# Minibinder designs against a bacterial putative nucleotidyltransferase

The target is a putative nucleotidyltransferase from bacteria.

Target sequence: MKLKNIEIPVDQISALCQQWHISKLSLFGSVLRDDFSPTSDIDILVEFESGFTPSFFKLYQIQEELSALFDNRPIDLITTKFLNQRIRDRVLATAKVFYVAT

Starting binder sequence: PSPGEMLAQYARDLEAMLRAAAAIERALRGSRDPGDVELYYSALDFMGMPSMVLDGIREGELTVETSERLVKFFMKVLKYLLNEAAKR

Predicted starting complex, target first:
């Protein structure tokens, strides 16, 4: 699947989400806008299935696995608890969903 | 700076992160407030990671690139923990 700024490996993302019990994965930030550059991080928002919230180390592992799927481009992986409340509604309203668990 | 100098700086950064997380743990130790208890255990969970990476740098087991990615990730988590602690 191709966005304006990058190609999205939806099948590989789906497999990774199933492995890590991610219930929803979205992209947000500059990757969806015209100010995205070759050096920009890719901002990714995830939600986990109930009872499967990972340790911080596992969250780092997921971030690095996602980076590998995007040609080792740096990923800024965020959960909803990492969002400050002032921007949370804007991020959730503008994020583009690429995976939802069935 | 050289790879050795960059790794030395990352080690100092990790030491500072450990001190900051320990301060959160000490401030919340013994609280019975459910939010404080959750944050206390989050700080304890965090501290193991910079210690492990610091050891890896000192043993020559980590590259500059890997160390940089880990330090950036830990700083993001620490900022979250510090922001939550400031609300208390």
């Amino acid at each position: 699947m191709k966005l304006k700024n990058i190609e999205i490996p939806v099948d590989q993302i789906s497999a990774l989400c199933q492995q890590w019990h991610i219930s929803k994965l979205s992209l947000f930030g500059s990757v969806l806008r015209d100010d995205f550059s070759p050096t920009s991080d890719i901002d990714i928002l995830v939600e986990f299935e109930s009872g499967f919230t990972p340790s911080f180390f596992k969250l780092y592992q997921i971030q690095e696995e996602l980076s590998a799927l995007f040609d080792n481009r740096p990923i800024d992986l965020i959960t909803t608890k990492f969002l400050n409340q002032r921007i949370r509604d804007r991020v959730l309203a503008t994020a583009k969903v690429f995976y939802v668990a069935t | 700076p050289s790879p050795g100098e960059m790794l030395a700086q990352y080690a100092r950064d990790l030491e500072a992160m450990l001190r900051a997380a320990a301060a959160i743990e000490r401030a919340l130790r013994g609280s019975r407030d459910p939010g404080d208890v959750e944050l206390y255990y989050s700080a304890l969970d965090f501290m193991g990671m910079p210690s492990m990476v610091l050891d890896g740098i000192r043993e020559g087991e980590l590259t500059v690139e890997t160390s940089e990615r880990l330090v950036k990730f830990f700083m993001k988590v620490l900022k979250y923990l510090l922001n939550e602690a400031a609300k208390r």

All structures and outcomes here come from computation, and none has been measured experimentally.

## Design 1: F73K

Binder Phe73, on helix 3, lies against target Phe56, Leu59 and Tyr60. With lysine in its place, the design scores far below the starting sequence, which remains the baseline. No reliable binding pose is predicted, probably because a charged, flexible chain is a poor substitute for a ring on this hydrophobic patch.

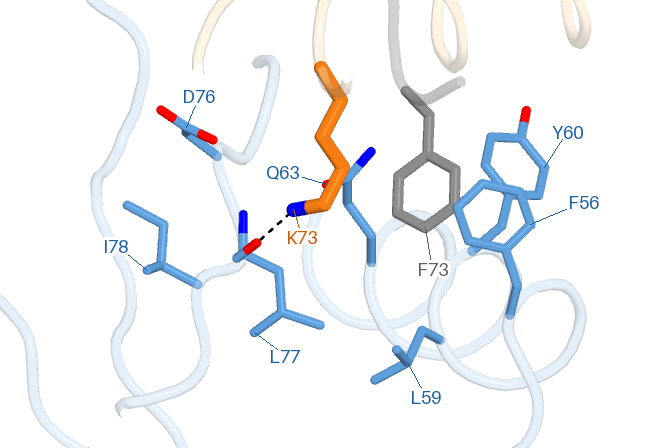
F73K near target Phe56, Leu59 and Tyr60, with the old side chain in gray, the new one in orange and target residues in blue. These views use one predicted model apiece and draw its polar contacts as dashes; the discussion ignores those that don't recur across predictions.

## Design 2: F46P

Proline replaces binder Phe46, a helix 2 residue that contacts target Phe56. The result is inferior to the baseline by the score, and the binder's placement becomes uncertain. Proline removes the aromatic ring and tends to disrupt helices, so either effect could be responsible.

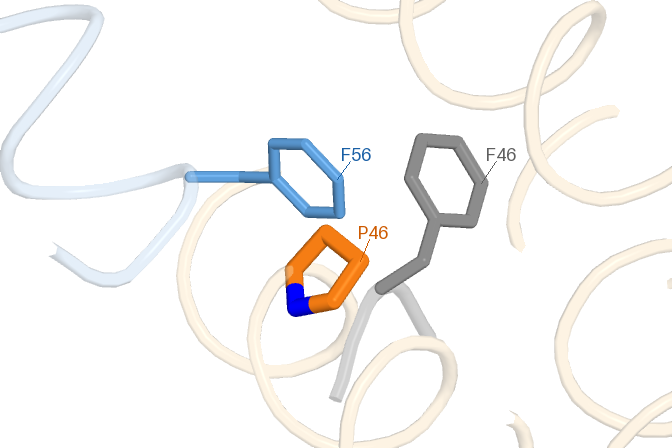
F46P beside target Phe56.

## Design 3: V77F

Binder Val77 on helix 3 touches target Phe56 and Phe82. Changing it to phenylalanine puts the design below the baseline. The complex is no longer modelled with confidence, which suggests that the space here fits a small hydrophobic group and is too tight for a ring.

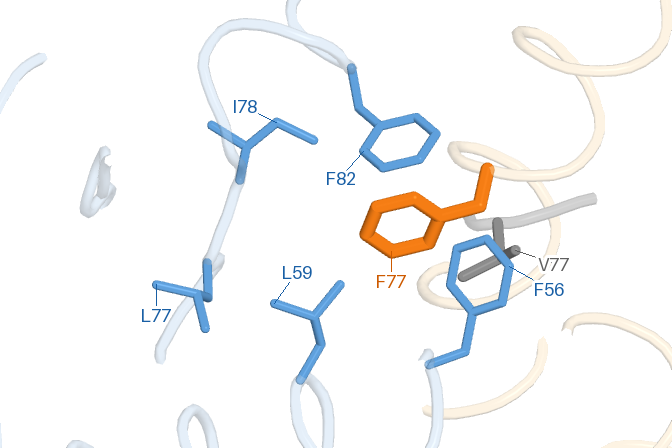
V77F among target Phe56, Leu59, Ile78 and Phe82.

## Design 4: M75G

This edit removes the side chain of binder Met75, which sits on helix 3 without a stable target contact. The score is essentially unchanged, and the edit is not kept. Glycine makes no lasting contact either, so the position seems to contribute little to the interface.

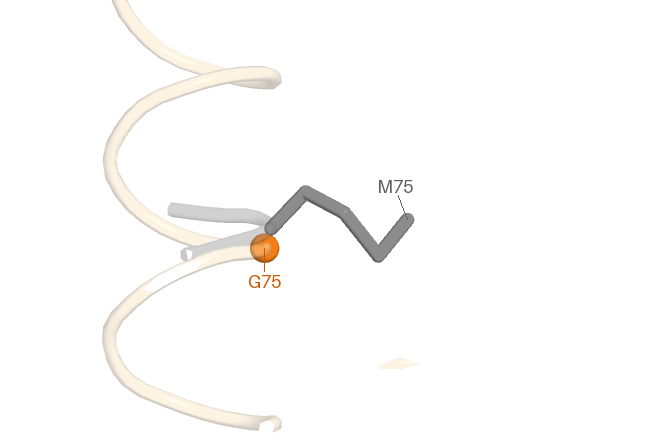
M75G, with no target residue close enough to draw.

## Design 5: K76E

Binder Lys76 on helix 3 becomes glutamate. The lysine forms a salt bridge with target Asp76, hydrogen-bonds to target Gln63 and the backbone of target Leu77, and rests on target Phe82. By the score, this design is far inferior to the baseline. It has no dependable pose, likely because glutamate cannot donate those hydrogen bonds and brings a negative charge toward the target's aspartate.

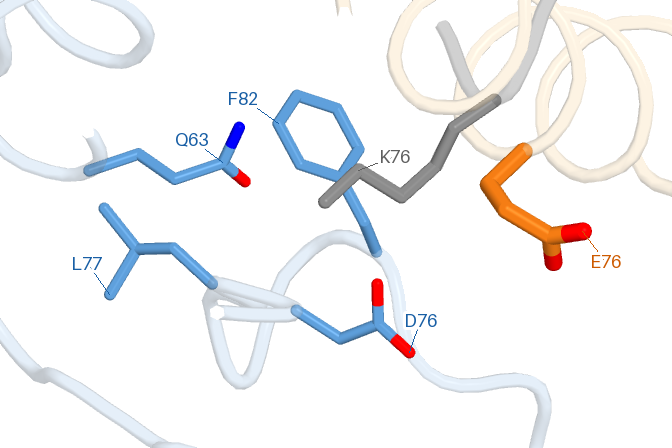
K76E with target Gln63, Asp76, Leu77 and Phe82.

## Design 6: V37Q

Glutamine replaces binder Val37, a helix 2 residue with no consistent target contact. The design scores about level with the baseline, which stays as it is. Glutamine also fails to engage the target, which probably explains why the added polarity matters little.

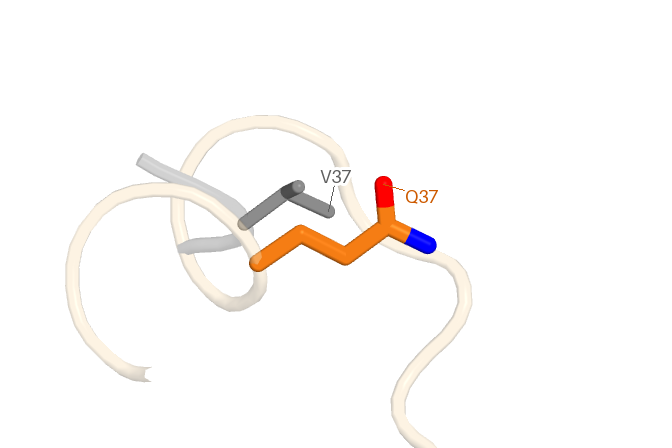
V37Q, with no target residue in drawing range.

## Design 7: S42E

Binder Ser42 on helix 2 only grazes target Phe56. With glutamate here, the design scores above the baseline, and S42E is carried forward. Glu42 lies against target Phe56 and forms a salt bridge with target Lys81. The longer side chain appears to serve twice, offering its carbon stem to the ring and its charged tip to the lysine.

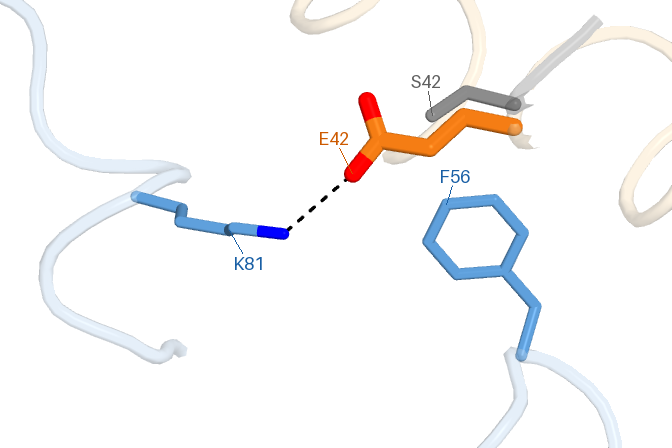
S42E next to target Phe56 and Lys81.

## Design 8: M49F

Binder Met49, which contacts target Phe56 and Phe57 from helix 2, becomes phenylalanine. This design is superior by the score and becomes the baseline. Phe49 keeps the contact with target Phe57 and exchanges Phe56 for Tyr60. A flat, rigid ring plausibly fits these aromatic neighbours better than flexible methionine does.

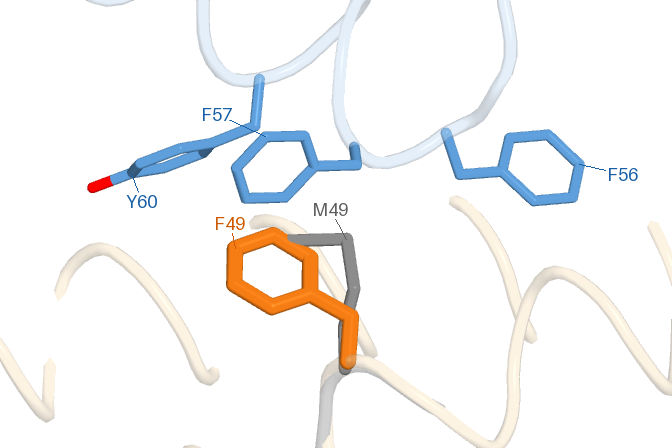
M49F with target Phe56, Phe57 and Tyr60.

## Design 9: F73L

Leucine takes the place of binder Phe73, the helix 3 ring that meets target Phe56, Leu59 and Tyr60. The score falls far below the baseline, and the predicted pose is unreliable. Taken with F73K, this suggests that hydrophobicity alone is insufficient and that the patch needs the ring's size or shape.

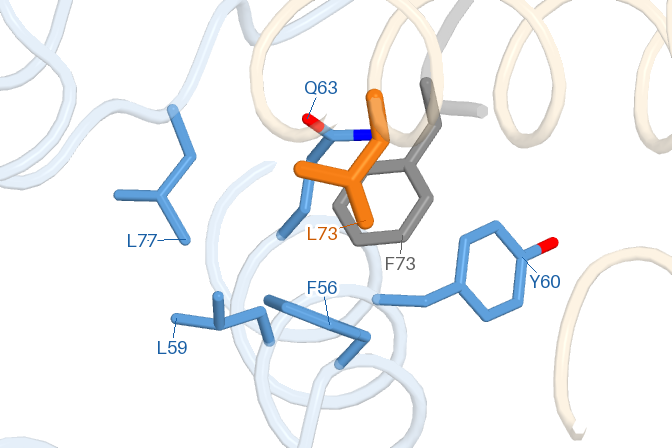
F73L facing target Phe56, Leu59 and Tyr60.

## Design 10: P50A

Binder Pro50 lies in helix 2 and has no persistent target contact. Alanine at this position scores far above the baseline, so P50A is kept. Ala50 has no steady contact either, but the adjacent binder Phe49 gains one with target Phe56. The benefit is probably indirect: replacing proline restores a backbone hydrogen-bond donor and may let the helix present its interface residues better.

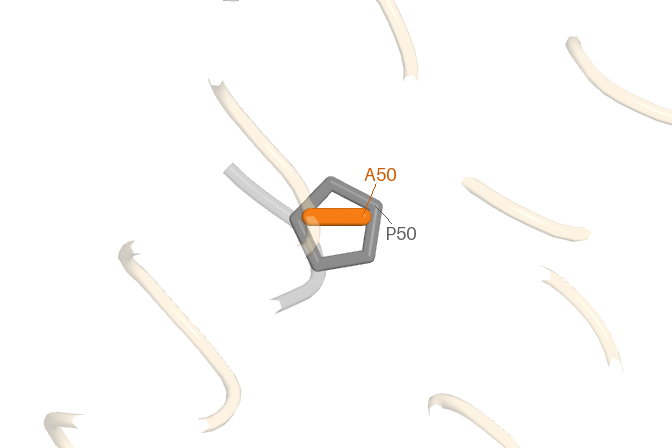
P50A, with no target residue near enough to show.

## Design 11: E42W

Tryptophan replaces binder Glu42, which touches target Phe56 and pairs with target Lys81. The design is inferior to the baseline by the score. Trp42 contacts target Thr53 and Phe56, and binder Leu81 also reaches that phenylalanine. However, the salt bridge is gone, and binder Lys76 and Val77 both lose target Phe82. The bulky ring may shift the binder, costing more than the new packing returns.

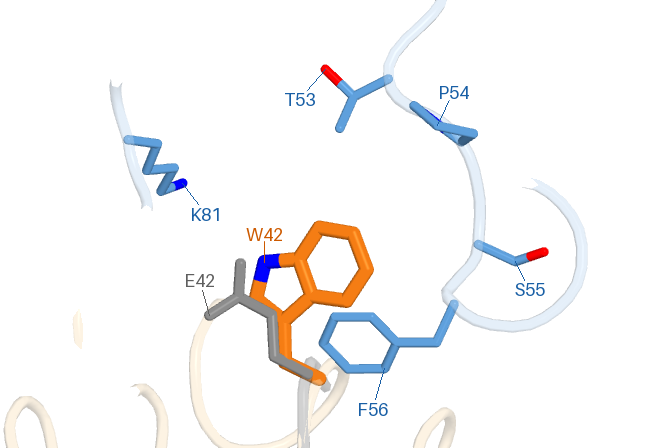
E42W near target Thr53, Phe56 and Lys81.

## Design 12: R69I

Binder Arg69 on helix 3 makes a salt bridge with target Glu64. Substituting isoleucine leaves the score about the same, and the baseline keeps arginine. Ile69 only brushes target Tyr60, Gln63 and Glu64. The salt bridge therefore seems dispensable, perhaps because water competes for both charges.

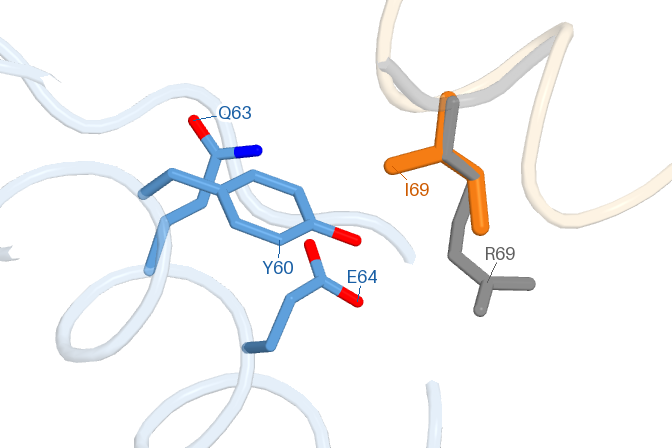
R69I beside target Tyr60, Gln63 and Glu64.

## Design 13: Y80V

Binder Tyr80, on helix 3 against target Lys81 and Phe82, becomes valine. This design scores below the baseline. Val80 retains only target Phe82, and binder Lys76 loses its own contact with that ring. Valine is likely too short to cover both target residues.

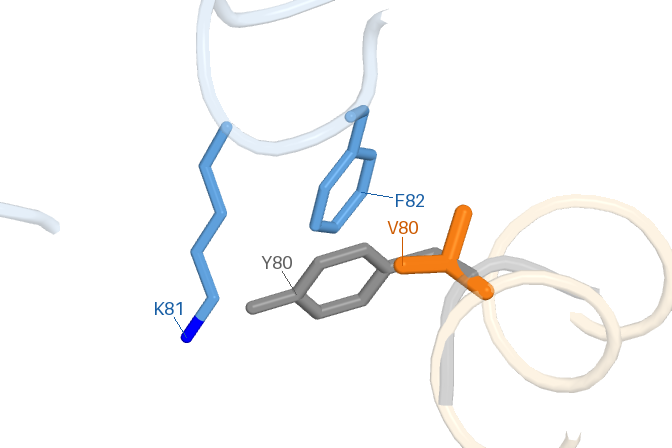
Y80V with target Lys81 and Phe82.

## Design 14: K76R

Arginine replaces binder Lys76, whose target partners are Gln63, Asp76, Leu77 and Phe82. The two designs score about equally, so lysine stays. Arg76 preserves all these interactions and adds packing against target Asp76 and Ile78. Binder Arg69 also gains hydrogen bonds to target Ser67 and the backbone of target Asn72. The extra contacts bring no clear gain, and comparison with K76E suggests that a positive hydrogen-bond donor is what matters here.

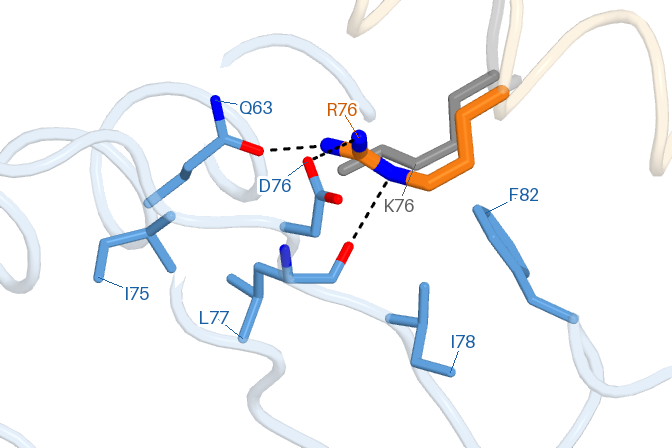
K76R among target Gln63, Asp76, Leu77, Ile78 and Phe82.

## Design 15: Y80N

Asparagine replaces binder Tyr80, which spans target Lys81 and Phe82. By the score, the result is inferior to the baseline. Asn80 contacts only target Phe82, while binder Lys76 and Val77 both lose touch with that residue. A small polar and a small hydrophobic side chain both fall short, pointing to tyrosine's reach and broad surface as its likely advantage.

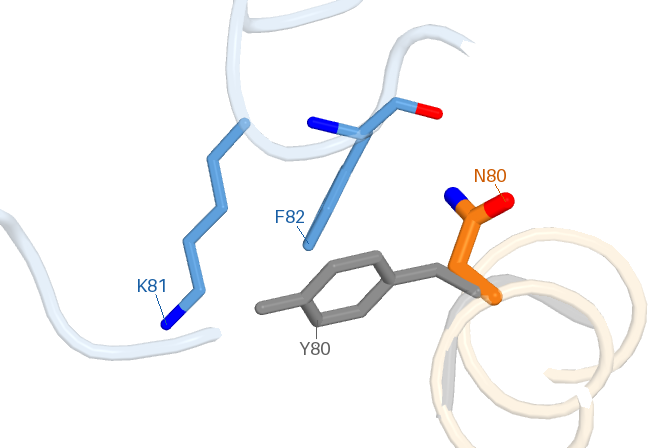
Y80N next to target Lys81 and Phe82.

## Design 16: D45Y

Binder Asp45 on helix 2 sits against target Ser55 and Phe56 and hydrogen-bonds to the latter's backbone. With tyrosine here, the design scores far below the baseline. Tyr45 keeps only target Ser55, and binder Met52 loses target Phe57, although binder Arg69 gains hydrogen bonds to target Ser67 and the target Asn72 backbone. The large ring probably cannot reproduce aspartate's short-range backbone bond and may displace helix 2.

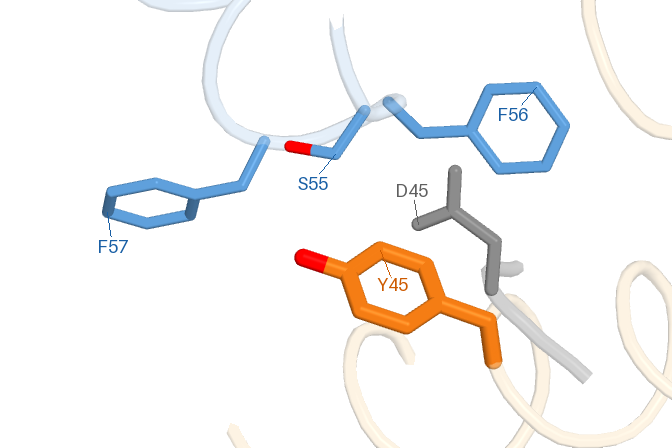
D45Y beside target Ser55, Phe56 and Phe57.

## The final design: S42E, M49F and P50A

The best design carries these three edits, scores far above the starting sequence and has a confidently predicted interface.

Final binder sequence: PSPGEMLAQYARDLEAMLRAAAAIERALRGSRDPGDVELYYEALDFMGFASMVLDGIREGELTVETSERLVKFFMKVLKYLLNEAAKR

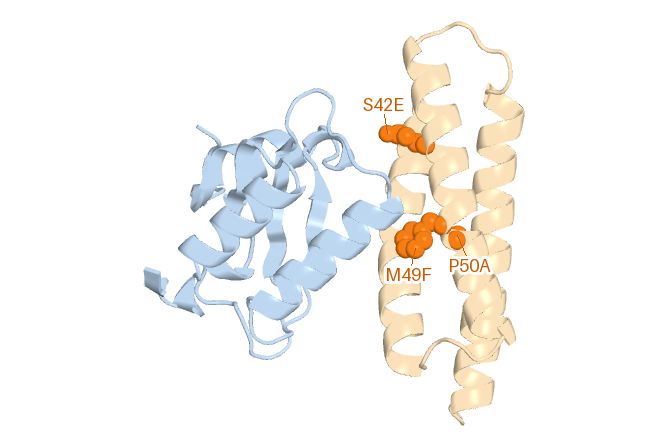
The whole final complex, with the target in pale blue, the binder in pale orange and the side chains changed by S42E, M49F and P50A as orange spheres.

## What this target wants from a binder

The predictions favor two helices that cover the target's aromatic surface of Phe56, Phe57, Tyr60 and Phe82. On the binder, they favor phenylalanine at positions 73 and 49, a large ring such as tyrosine at 80, and a compact hydrophobic residue at 77. Binder Phe46, Met52 and Leu70 complete the modelled packing, although the first is tested only against proline and the others are not varied.

The preferred polar groups match specific target partners. Binder position 76 takes lysine or arginine for target Gln63, Asp76 and the Leu77 backbone. Binder Asp45 bonds to the backbone of target Phe56, and binder Glu42 pairs with target Lys81, as does the untested binder Glu38. Binder positions 37, 69 and 75 each tolerate the one substitution tried.

The predictions argue against proline at binder positions 46 and 50, even though the latter has no steady target contact. They also disfavor a negative charge at 76, bulky rings at 42, 45 and 77, and loss of the ring at 73 or 80.